Client: The target is a DUF4160 domain-containing protein from Pseudomonadota: MLPFRLTVLRVVGLRFHFYSDEGTEPAHIHVDAGDAECKFWLSPVALARNRGMSAVDIRKIERLVYEYQVFLLEKYDDFQRQ

The starting nanobody, numbered sequentially along its chain, is: QVQLAESGGGLVQAGGSLRLSCAASGRTSSLFAMGWFRQAPGKERDFVAGINWSIGSTYYADSVKGRFTITRDNYKNTLYLQMDSLKPEDTAVYYCKGYQPTSLPFRVKSVWGQGTLVTVSS

Predicted complex (target, then binder):
Amino acid sequence: MLPFRLTVLRVVGLRFHFYSDEGTEPAHIHVDAGDAECKFWLSPVALARNRGMSAVDIRKIERLVYEYQVFLLEKYDDFQRQ
Amino acid sequence: QVQLAESGGGLVQAGGSLRLSCAASGRTSSLFAMGWFRQAPGKERDFVAGINWSIGSTYYADSVKGRFTITRDNYKNTLYLQMDSLKPEDTAVYYCKGYQPTSLPFRVKSVWGQGTLVTVSS
């Protein structure tokens, strides 16, 4: 099966999404803005990877991940059950 | 170790209000987030509202925003859902869900309550 992306949330110029071929990993979320991207674990919320996001943007994204945590966990569960 | 029990469901006229409760017992200190979900007859279970413990943030499905309020009473280990301006489309079995860590880093396990039925008549 070919991997694909599912966008689950768009907020303030940020795109929150999952990849289909990461179902063996703990629950996480990818976030991109233009050419920059990062990855956060969802429980606990922690930065996993950063490619081009500023420290200010990382703090903003972290707060958004906390805010949407329950929603993102549920979307991850739903997505990876496929 | 964690058990969840919902209560407060019932029959209410459109425009009315109900408050749902979800009592948590057992190792409740491990819960880092909780949420409310609902399942209407013949439909999939949908997210309604969630609350995160670390910063106290809440998130609501668009369909309930401005009408429903999720809160927690830390003393009673009880999660609440205040439902105002109820509509017939809010008719569903409402479930409480709790989120806890596992022994594996970043892995989550969850627990569900048994559900409580809300029926909104027109």
């Amino acid at each position: 099966m070919l991997p694909f992306r599912l966008t689950v949330l768009r907020v303030v110029g940020l795109r929150f999404h999952f990849y289909s071929d990461e179902g063996t990993e703990p629950a996480h979320i990818h976030v991109d803005a233009g050419d920059a991207e990062c990855k956060f674990w969802l429980s606990p919320v922690a930065l996993a990877r950063n490619r081009g996001m500023s420290a200010v943007d990382i703090r903003k994204i972290e707060r958004l991940v906390y805010e949407y945590q329950v929603f993102l966990l549920e979307k991850y569960d739903d997505f990876q059950r496929q | 170790q964690v058990q969840l029990a919902e209560s407060g469901g019932g029959l209410v006229q459109a425009g009315g209000s109900l408050r749902l409760s979800c009592a948590a017992s057992g190792r409740t200190s491990s819960l880092f987030a909780m949420g409310w979900f609902r399942q209407a007859p013949g439909k999939e279970r949908d997210f309604v509202a969630g609350i995160n413990w670390s910063i106290g943030s809440t998130y609501y499905a668009d369909s309930v925003k401005g009408r429903f309020t999720i809160t927690r009473d830390n003393y009673k280990n009880t999660l609440y859902l205040q439902m105002d301006s109820l509509k017939p489309e809010d008719t569903a079995v409402y479930y409480c869900k709790g989120y806890q860590p596992t022994s594996l880093p970043f892995r989550v396990k969850s627990v569900w309550g048994q559900g409580t039925l809300v029926t909104v008549s027109s």

Consultant: All structures and binding changes here come from computed predictions, not from laboratory measurements.

Client: How does G50F in CDR2 fare together with F106L in CDR3?

Consultant: The pair is disfavored by the calculation, so the start remains the running best. There, binder Gly50 grazes target Val70, while Phe106 rests against target Pro26, Trp41, Pro44 and Ala46. The mutant has no reliable pose, and neither mutation can be blamed alone.

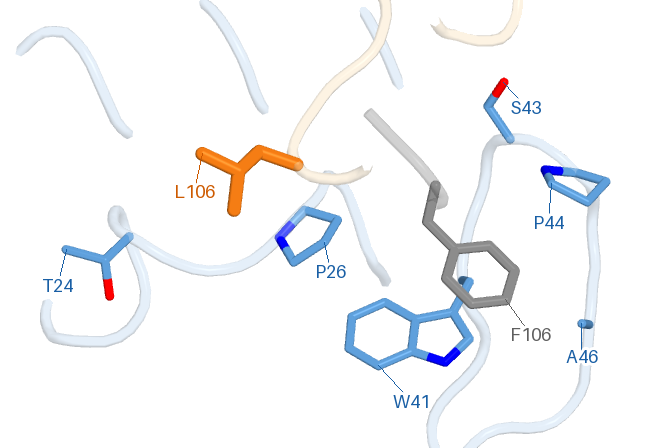
F106L overlaid on the earlier pose, with the old side chain gray, the new one orange, and target residues including Pro26, Trp41 and Pro44 blue. Each close-up shows one of several predicted models, with close polar atoms joined by dashes; only those that persist from model to model count as bonds in the text.

Client: What about S57R in CDR2?

Consultant: It is disfavored and dropped. Binder Ser57 hydrogen-bonds to the backbone of target Tyr66 and touches Glu67. Arginine leaves the placement uncertain, perhaps because it is too long to sit so near the target helix.

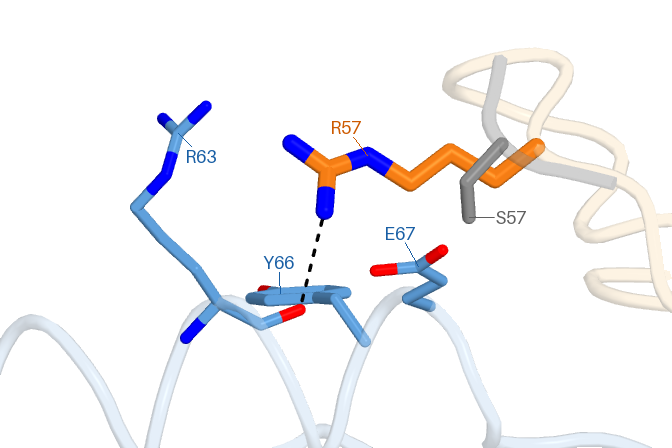
S57R with target Arg63, Tyr66 and Glu67.

Client: And S54A in CDR2 with F106I?

Consultant: The calculation favors this design, which becomes the running best. Alanine meets target Tyr66 as serine did, while isoleucine has no stable partner despite phenylalanine's former contacts. Binder Arg107 loses contact with target Pro26 and its hydrogen bonds to the Thr24 and Glu25 backbone, but binder Val108 reaches target Asp77. CDR3 seems to resettle, though which mutation helps is unclear.

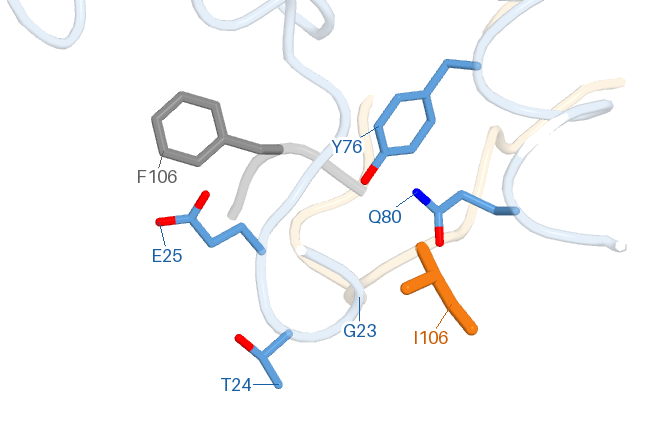
F106I, with the old binder overlaid on the new pose, near target Thr24, Glu25 and Gln80.

Client: What does Y59L do in CDR2?

Consultant: It is favored and carried forward. Both side chains lie against target Tyr68 and Phe71, so the contacts alone don't explain the gain. A smaller hydrophobic group may fit more comfortably beside those rings.

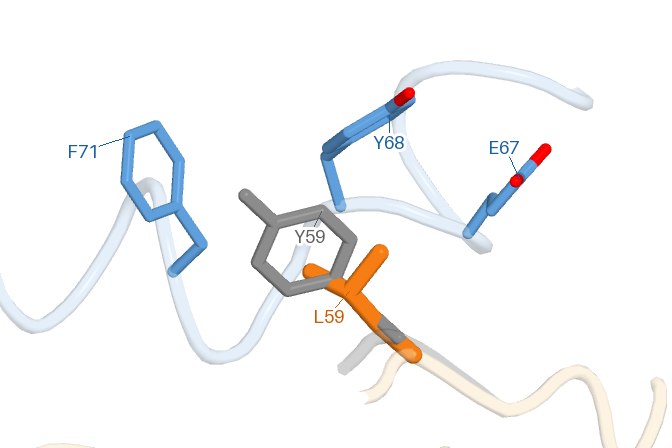
Y59L with target Glu67, Tyr68 and Phe71.

Client: Suppose A33G in CDR1 is combined with L59N.

Consultant: That is strongly disfavored, and both are discarded. Binder Ala33 only brushes target Gln69 and Val70, whereas Leu59 covers the target's aromatic patch. No dependable complex emerges. Polar asparagine may suit that patch poorly, and glycine may loosen CDR1, but the effects can't be separated.

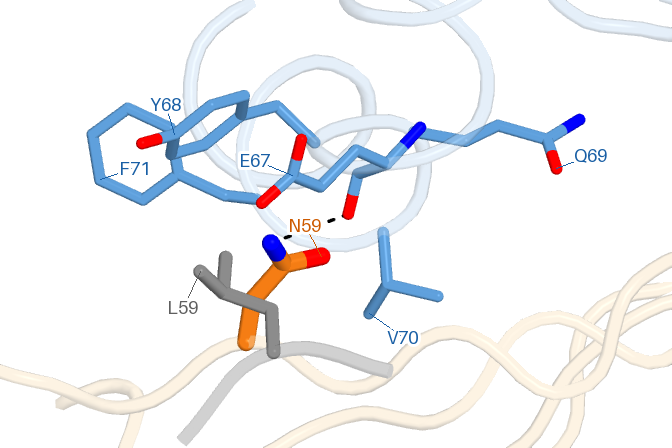
L59N with target Tyr68, Val70 and Phe71.

Client: How about F32I in CDR1?

Consultant: This one is favored, giving a new running best. Phenylalanine touches target Leu42, Ser43, Pro44, Gln69 and Leu73; isoleucine keeps only Ser43 and Pro44. Binder Thr102 gains a backbone-to-backbone hydrogen bond with target Ser43, and binder Asn52 shifts its hydrogen bond from the target's Tyr66 backbone to Gln69. Binder Leu104 leaves target Thr24. Less bulk may let the neighboring loops seat better.

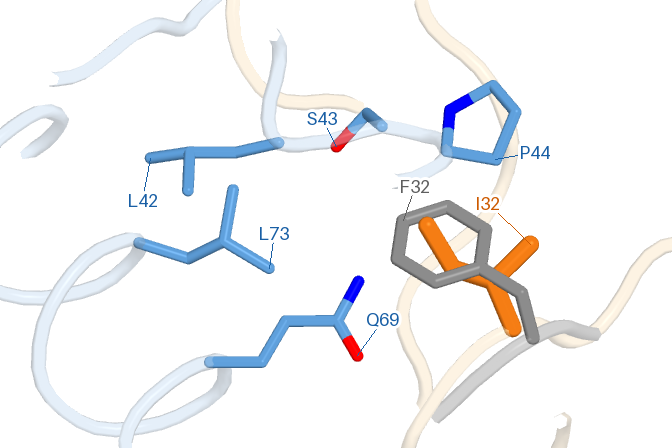
F32I with target Ser43, Pro44, Gln69 and Leu73.

Client: What happens with K97R and V108R in CDR3?

Consultant: The calculation strongly disfavors them, so neither stays. Arg97 keeps lysine's salt bridge to target Glu74 and adds one to Asp77. Arg108 also pairs with Asp77, but gives up valine's contact with target Leu73. Binder Tyr99 loses its hydrogen bond to Glu74, and binder Arg107 leaves target Tyr76 and Gln80. Extra charge pairs, even with some new contacts elsewhere, apparently cannot repay those losses.

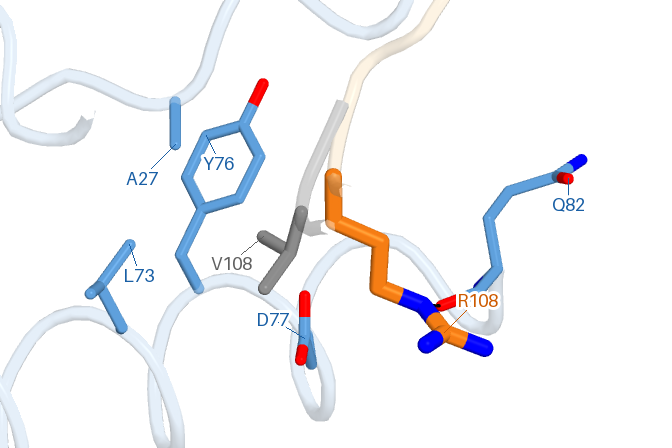
V108R with target Leu73, Tyr76 and Asp77.

Client: And S57H?

Consultant: It is strongly disfavored, and serine stays. In the running best, binder Ser57 hydrogen-bonds to the backbone of both target Tyr66 and Glu67. Histidine, like arginine, yields no trustworthy pose, suggesting that this spot suits a small hydroxyl-bearing side chain.

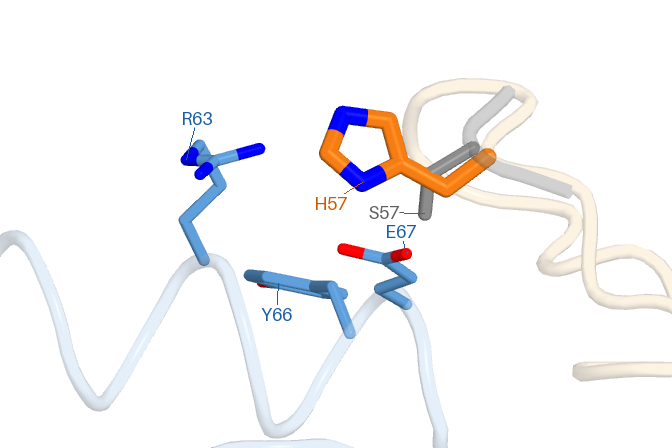
S57H with target Arg63, Tyr66 and Glu67.

Client: What of N52L with S57T, both in CDR2?

Consultant: This design is strongly disfavored and set aside. Binder Asn52 leans on target Tyr66 and hydrogen-bonds to Gln69, a bond leucine's side chain cannot make. Threonine retains serine's hydroxyl, but its added methyl might crowd the helix. With no clear pose, either could be responsible.

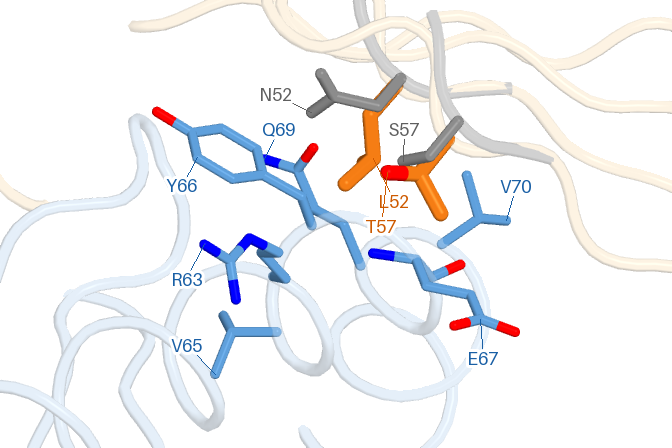
N52L and S57T overlaid on the earlier pose, near target Tyr66, Glu67 and Gln69.

Client: How does G50L come out?

Consultant: Strongly disfavored by the calculation, so the running best stands. Binder Gly50 sits just within reach of target Val70. Leucine might seem a natural partner for valine, but the complex can no longer be placed reliably, possibly for lack of room.

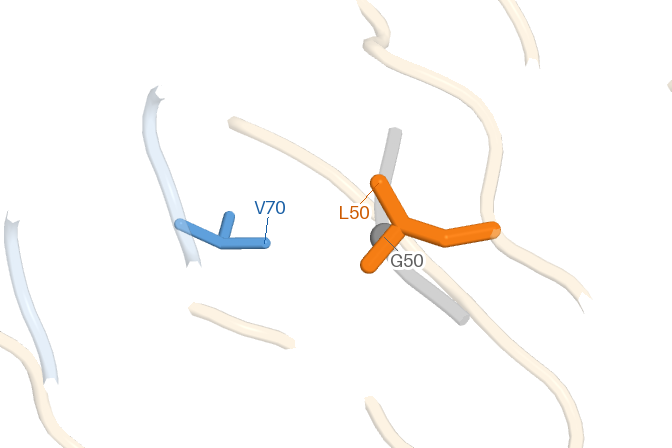
G50L with target Val70.

Client: And G50N at the same position?

Consultant: It too is strongly disfavored, and glycine remains. The light touch on target Val70 again gives way to an uncertain pose. Since polar and hydrophobic replacements both lose, size or glycine's backbone freedom probably matters more than polarity.

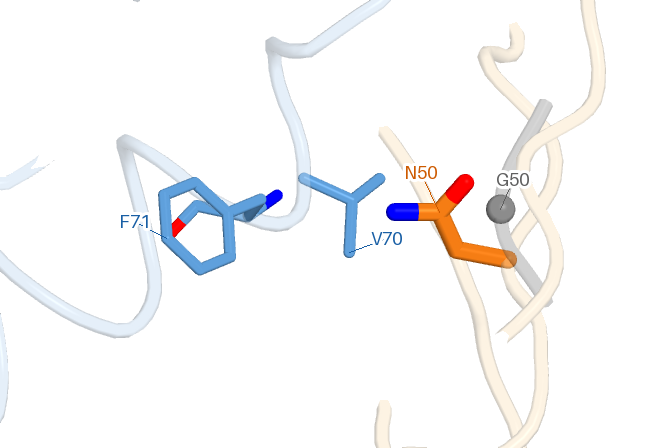
G50N with target Val70 and Phe71.

Client: What do T102L and V108H do in CDR3?

Consultant: Together they are strongly disfavored and are not kept. Leu102 still touches target Pro26, but lacks threonine's hydrogen bonds to the target's Ser43 backbone. His108 hydrogen-bonds to target Asp77 in place of valine's packing against Leu73 and Asp77. Among other shifts, binder Lys97 gains a salt bridge to Asp77 and binder Ile32 leaves target Pro44. The lost anchoring and packing plausibly outweigh the gains.

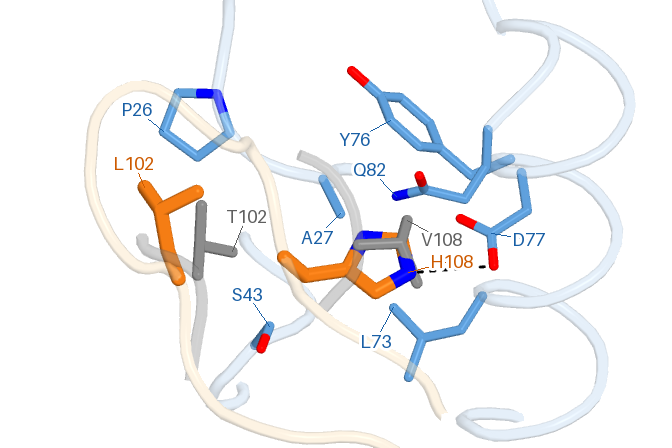
V108H and T102L with target Pro26, Ser43, Leu73 and Asp77.

Client: What about L59F?

Consultant: The calculation strongly disfavors it, so leucine stays. Binder Leu59 now touches only target Tyr68, and phenylalanine adds Phe71. However, binder Arg107 loses a hydrogen bond to target Gln80, and binder Val108 parts from target Leu73. Leucine also beats tyrosine here, so a ring may tilt the binder at a cost elsewhere.

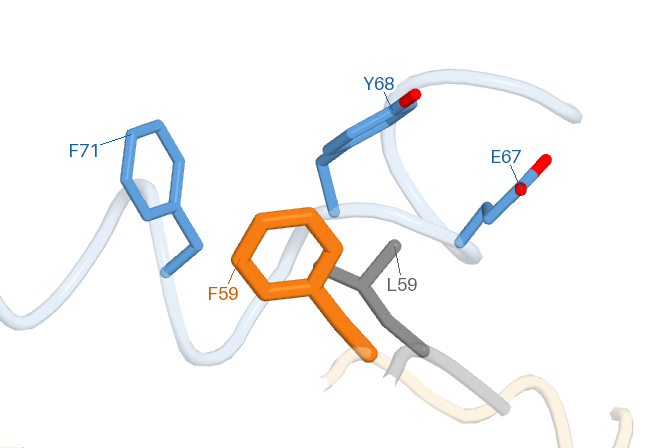
L59F with target Glu67, Tyr68 and Phe71.

Client: And A54M in CDR2 with L104I in CDR3?

Consultant: That combination is strongly disfavored and dropped. Methionine meets target Tyr66 just as alanine does. Isoleucine fails to hold leucine's contact with target Pro26, and binder Arg107 slips off target Tyr76. These modest changes don't fully explain so large a setback.

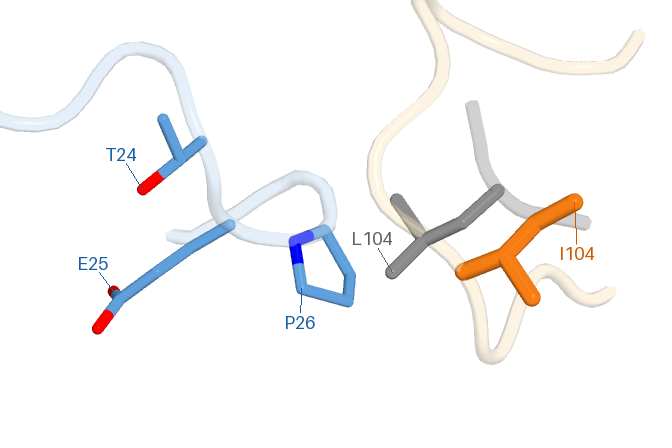
L104I with target Thr24, Glu25 and Pro26.

Client: How does N52E fare?

Consultant: It is strongly disfavored, leaving the running best unchanged. Asparagine's amide can both donate and accept hydrogen bonds beside target Tyr66 and Gln69. Glutamate is longer, charged and only an acceptor, which may be why no convincing pose appears.

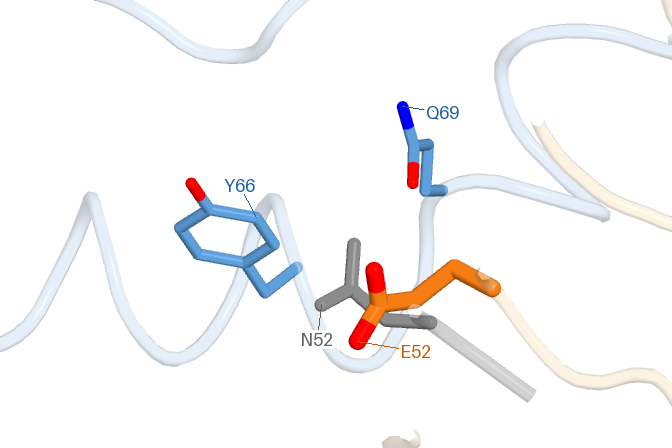
N52E with target Tyr66 and Gln69.

Client: And N52F?

Consultant: Also strongly disfavored, so asparagine is retained. Phenylalanine could in principle stack on target Tyr66, but cannot replace the hydrogen bond to Gln69, and the binding geometry is unresolved. All the replacements tried here point toward a need for a compact, neutral polar group.

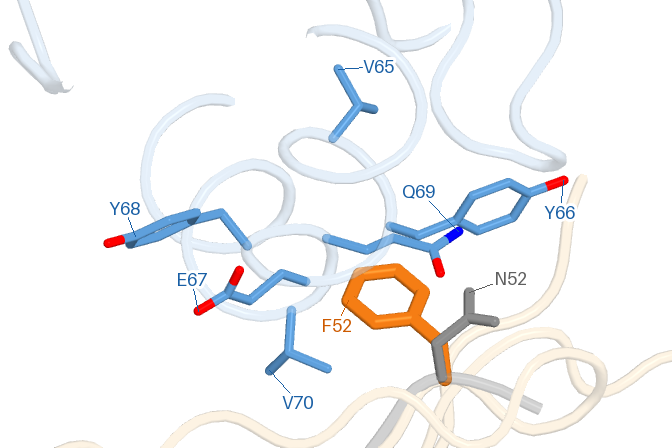
N52F overlaid on the earlier pose, near target Tyr66, Gln69 and Val70.

Client: What comes of T102V with R107D in CDR3?

Consultant: The calculation strongly disfavors the pair, and neither is adopted. Valine lacks the hydroxyl that binder Thr102 offers the target's Ser43 backbone. Binder Arg107 lies along target Thr24, Glu25, Tyr76 and Gln80, hydrogen-bonding to Gly23, Ala27 and Gln80. Aspartate has far less reach and might be repelled by Glu25, but there is no credible pose to confirm either explanation.

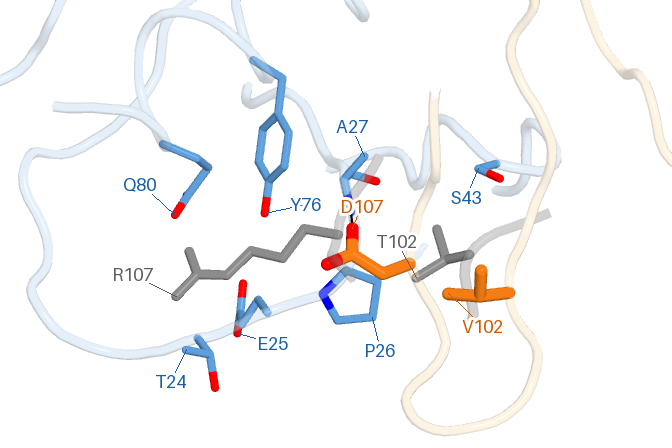
R107D and T102V with target Glu25, Ser43, Tyr76 and Gln80.

Client: What about Q100E and L104E in that loop?

Consultant: They are favored, and both join the running best. Glu100 skims target Ser43 as glutamine did, while Glu104 has only a glancing contact with target Pro26, where leucine packed. Binder Pro105 now meets target Thr24, and binder Ile106 touches target Gly23 and pairs backbones with Glu25. Binder Arg107 releases Gly23 and Thr24, and binder Ser57 loses its bond to target Tyr66. The gain may come from this CDR3 rearrangement, though neither mutation can be credited alone.

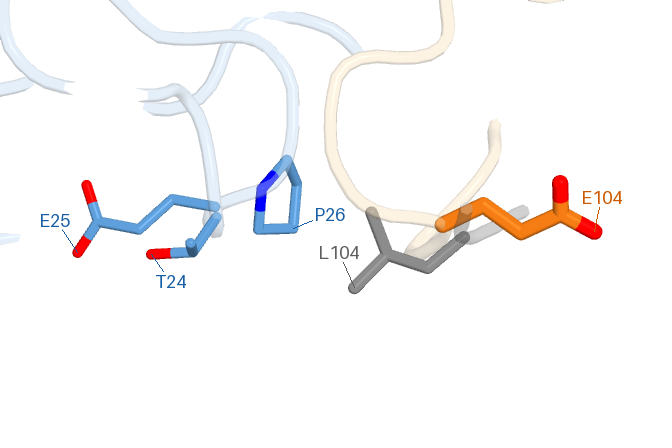
L104E with target Thr24, Glu25 and Pro26.

Client: And W53L in CDR2?

Consultant: It is favored by the calculation and kept. Neither tryptophan nor leucine touches the target consistently, so the contacts offer no explanation.

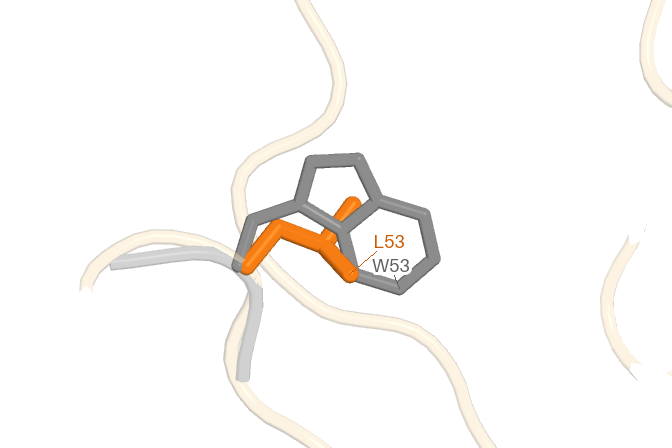
W53L, with no target residue close enough to be drawn.

Client: Which design is best overall?

Consultant: That last one, which the calculation strongly favors over the start and models with a confident interface. It carries F32I, W53L, S54A, Y59L, Q100E, L104E and F106I: QVQLAESGGGLVQAGGSLRLSCAASGRTSSLIAMGWFRQAPGKERDFVAGINLAIGSTLYADSVKGRFTITRDNYKNTLYLQMDSLKPEDTAVYYCKGYEPTSEPIRVKSVWGQGTLVTVSS

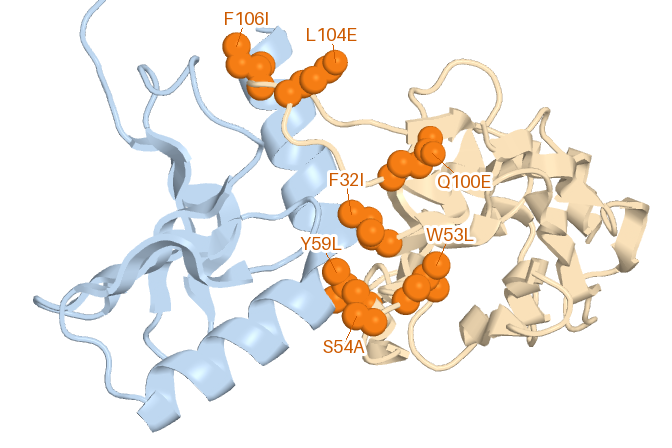
The final complex, with the target pale blue, the binder pale orange and side chains that differ from the start as orange spheres.

Client: So what does this target want from a binder?

Consultant: The predictions favor hydrophobic cover along its helical face. Binder Ala54 and Ile55 sit on target Tyr66, Leu59 on target Tyr68, framework Phe37 and Phe47 on target Val70, and Tyr99 and Val108 on target Leu73. Target Glu74 takes a salt bridge from binder Lys97 and a hydrogen bond from Tyr99.

They also favor small polar residues next to the target's backbone, with binder Asn52, Ser57 and Thr102 bonding to target Tyr66, Glu67 and Ser43, respectively. Against the target's loops, binder Ile32 meets Ser43 and Pro44, while binder Ile106 pairs its backbone with target Glu25.

The predictions argue against a side chain at binder position 50, anything larger than serine at 57, replacing Asn52, or a ring at 59. More tentatively, since these mutations come in pairs, they discourage hydrophobic residues at 102, an acid at 107 and large polar residues at 108. A compact fit appears to matter more here than added bulk or extra salt bridges.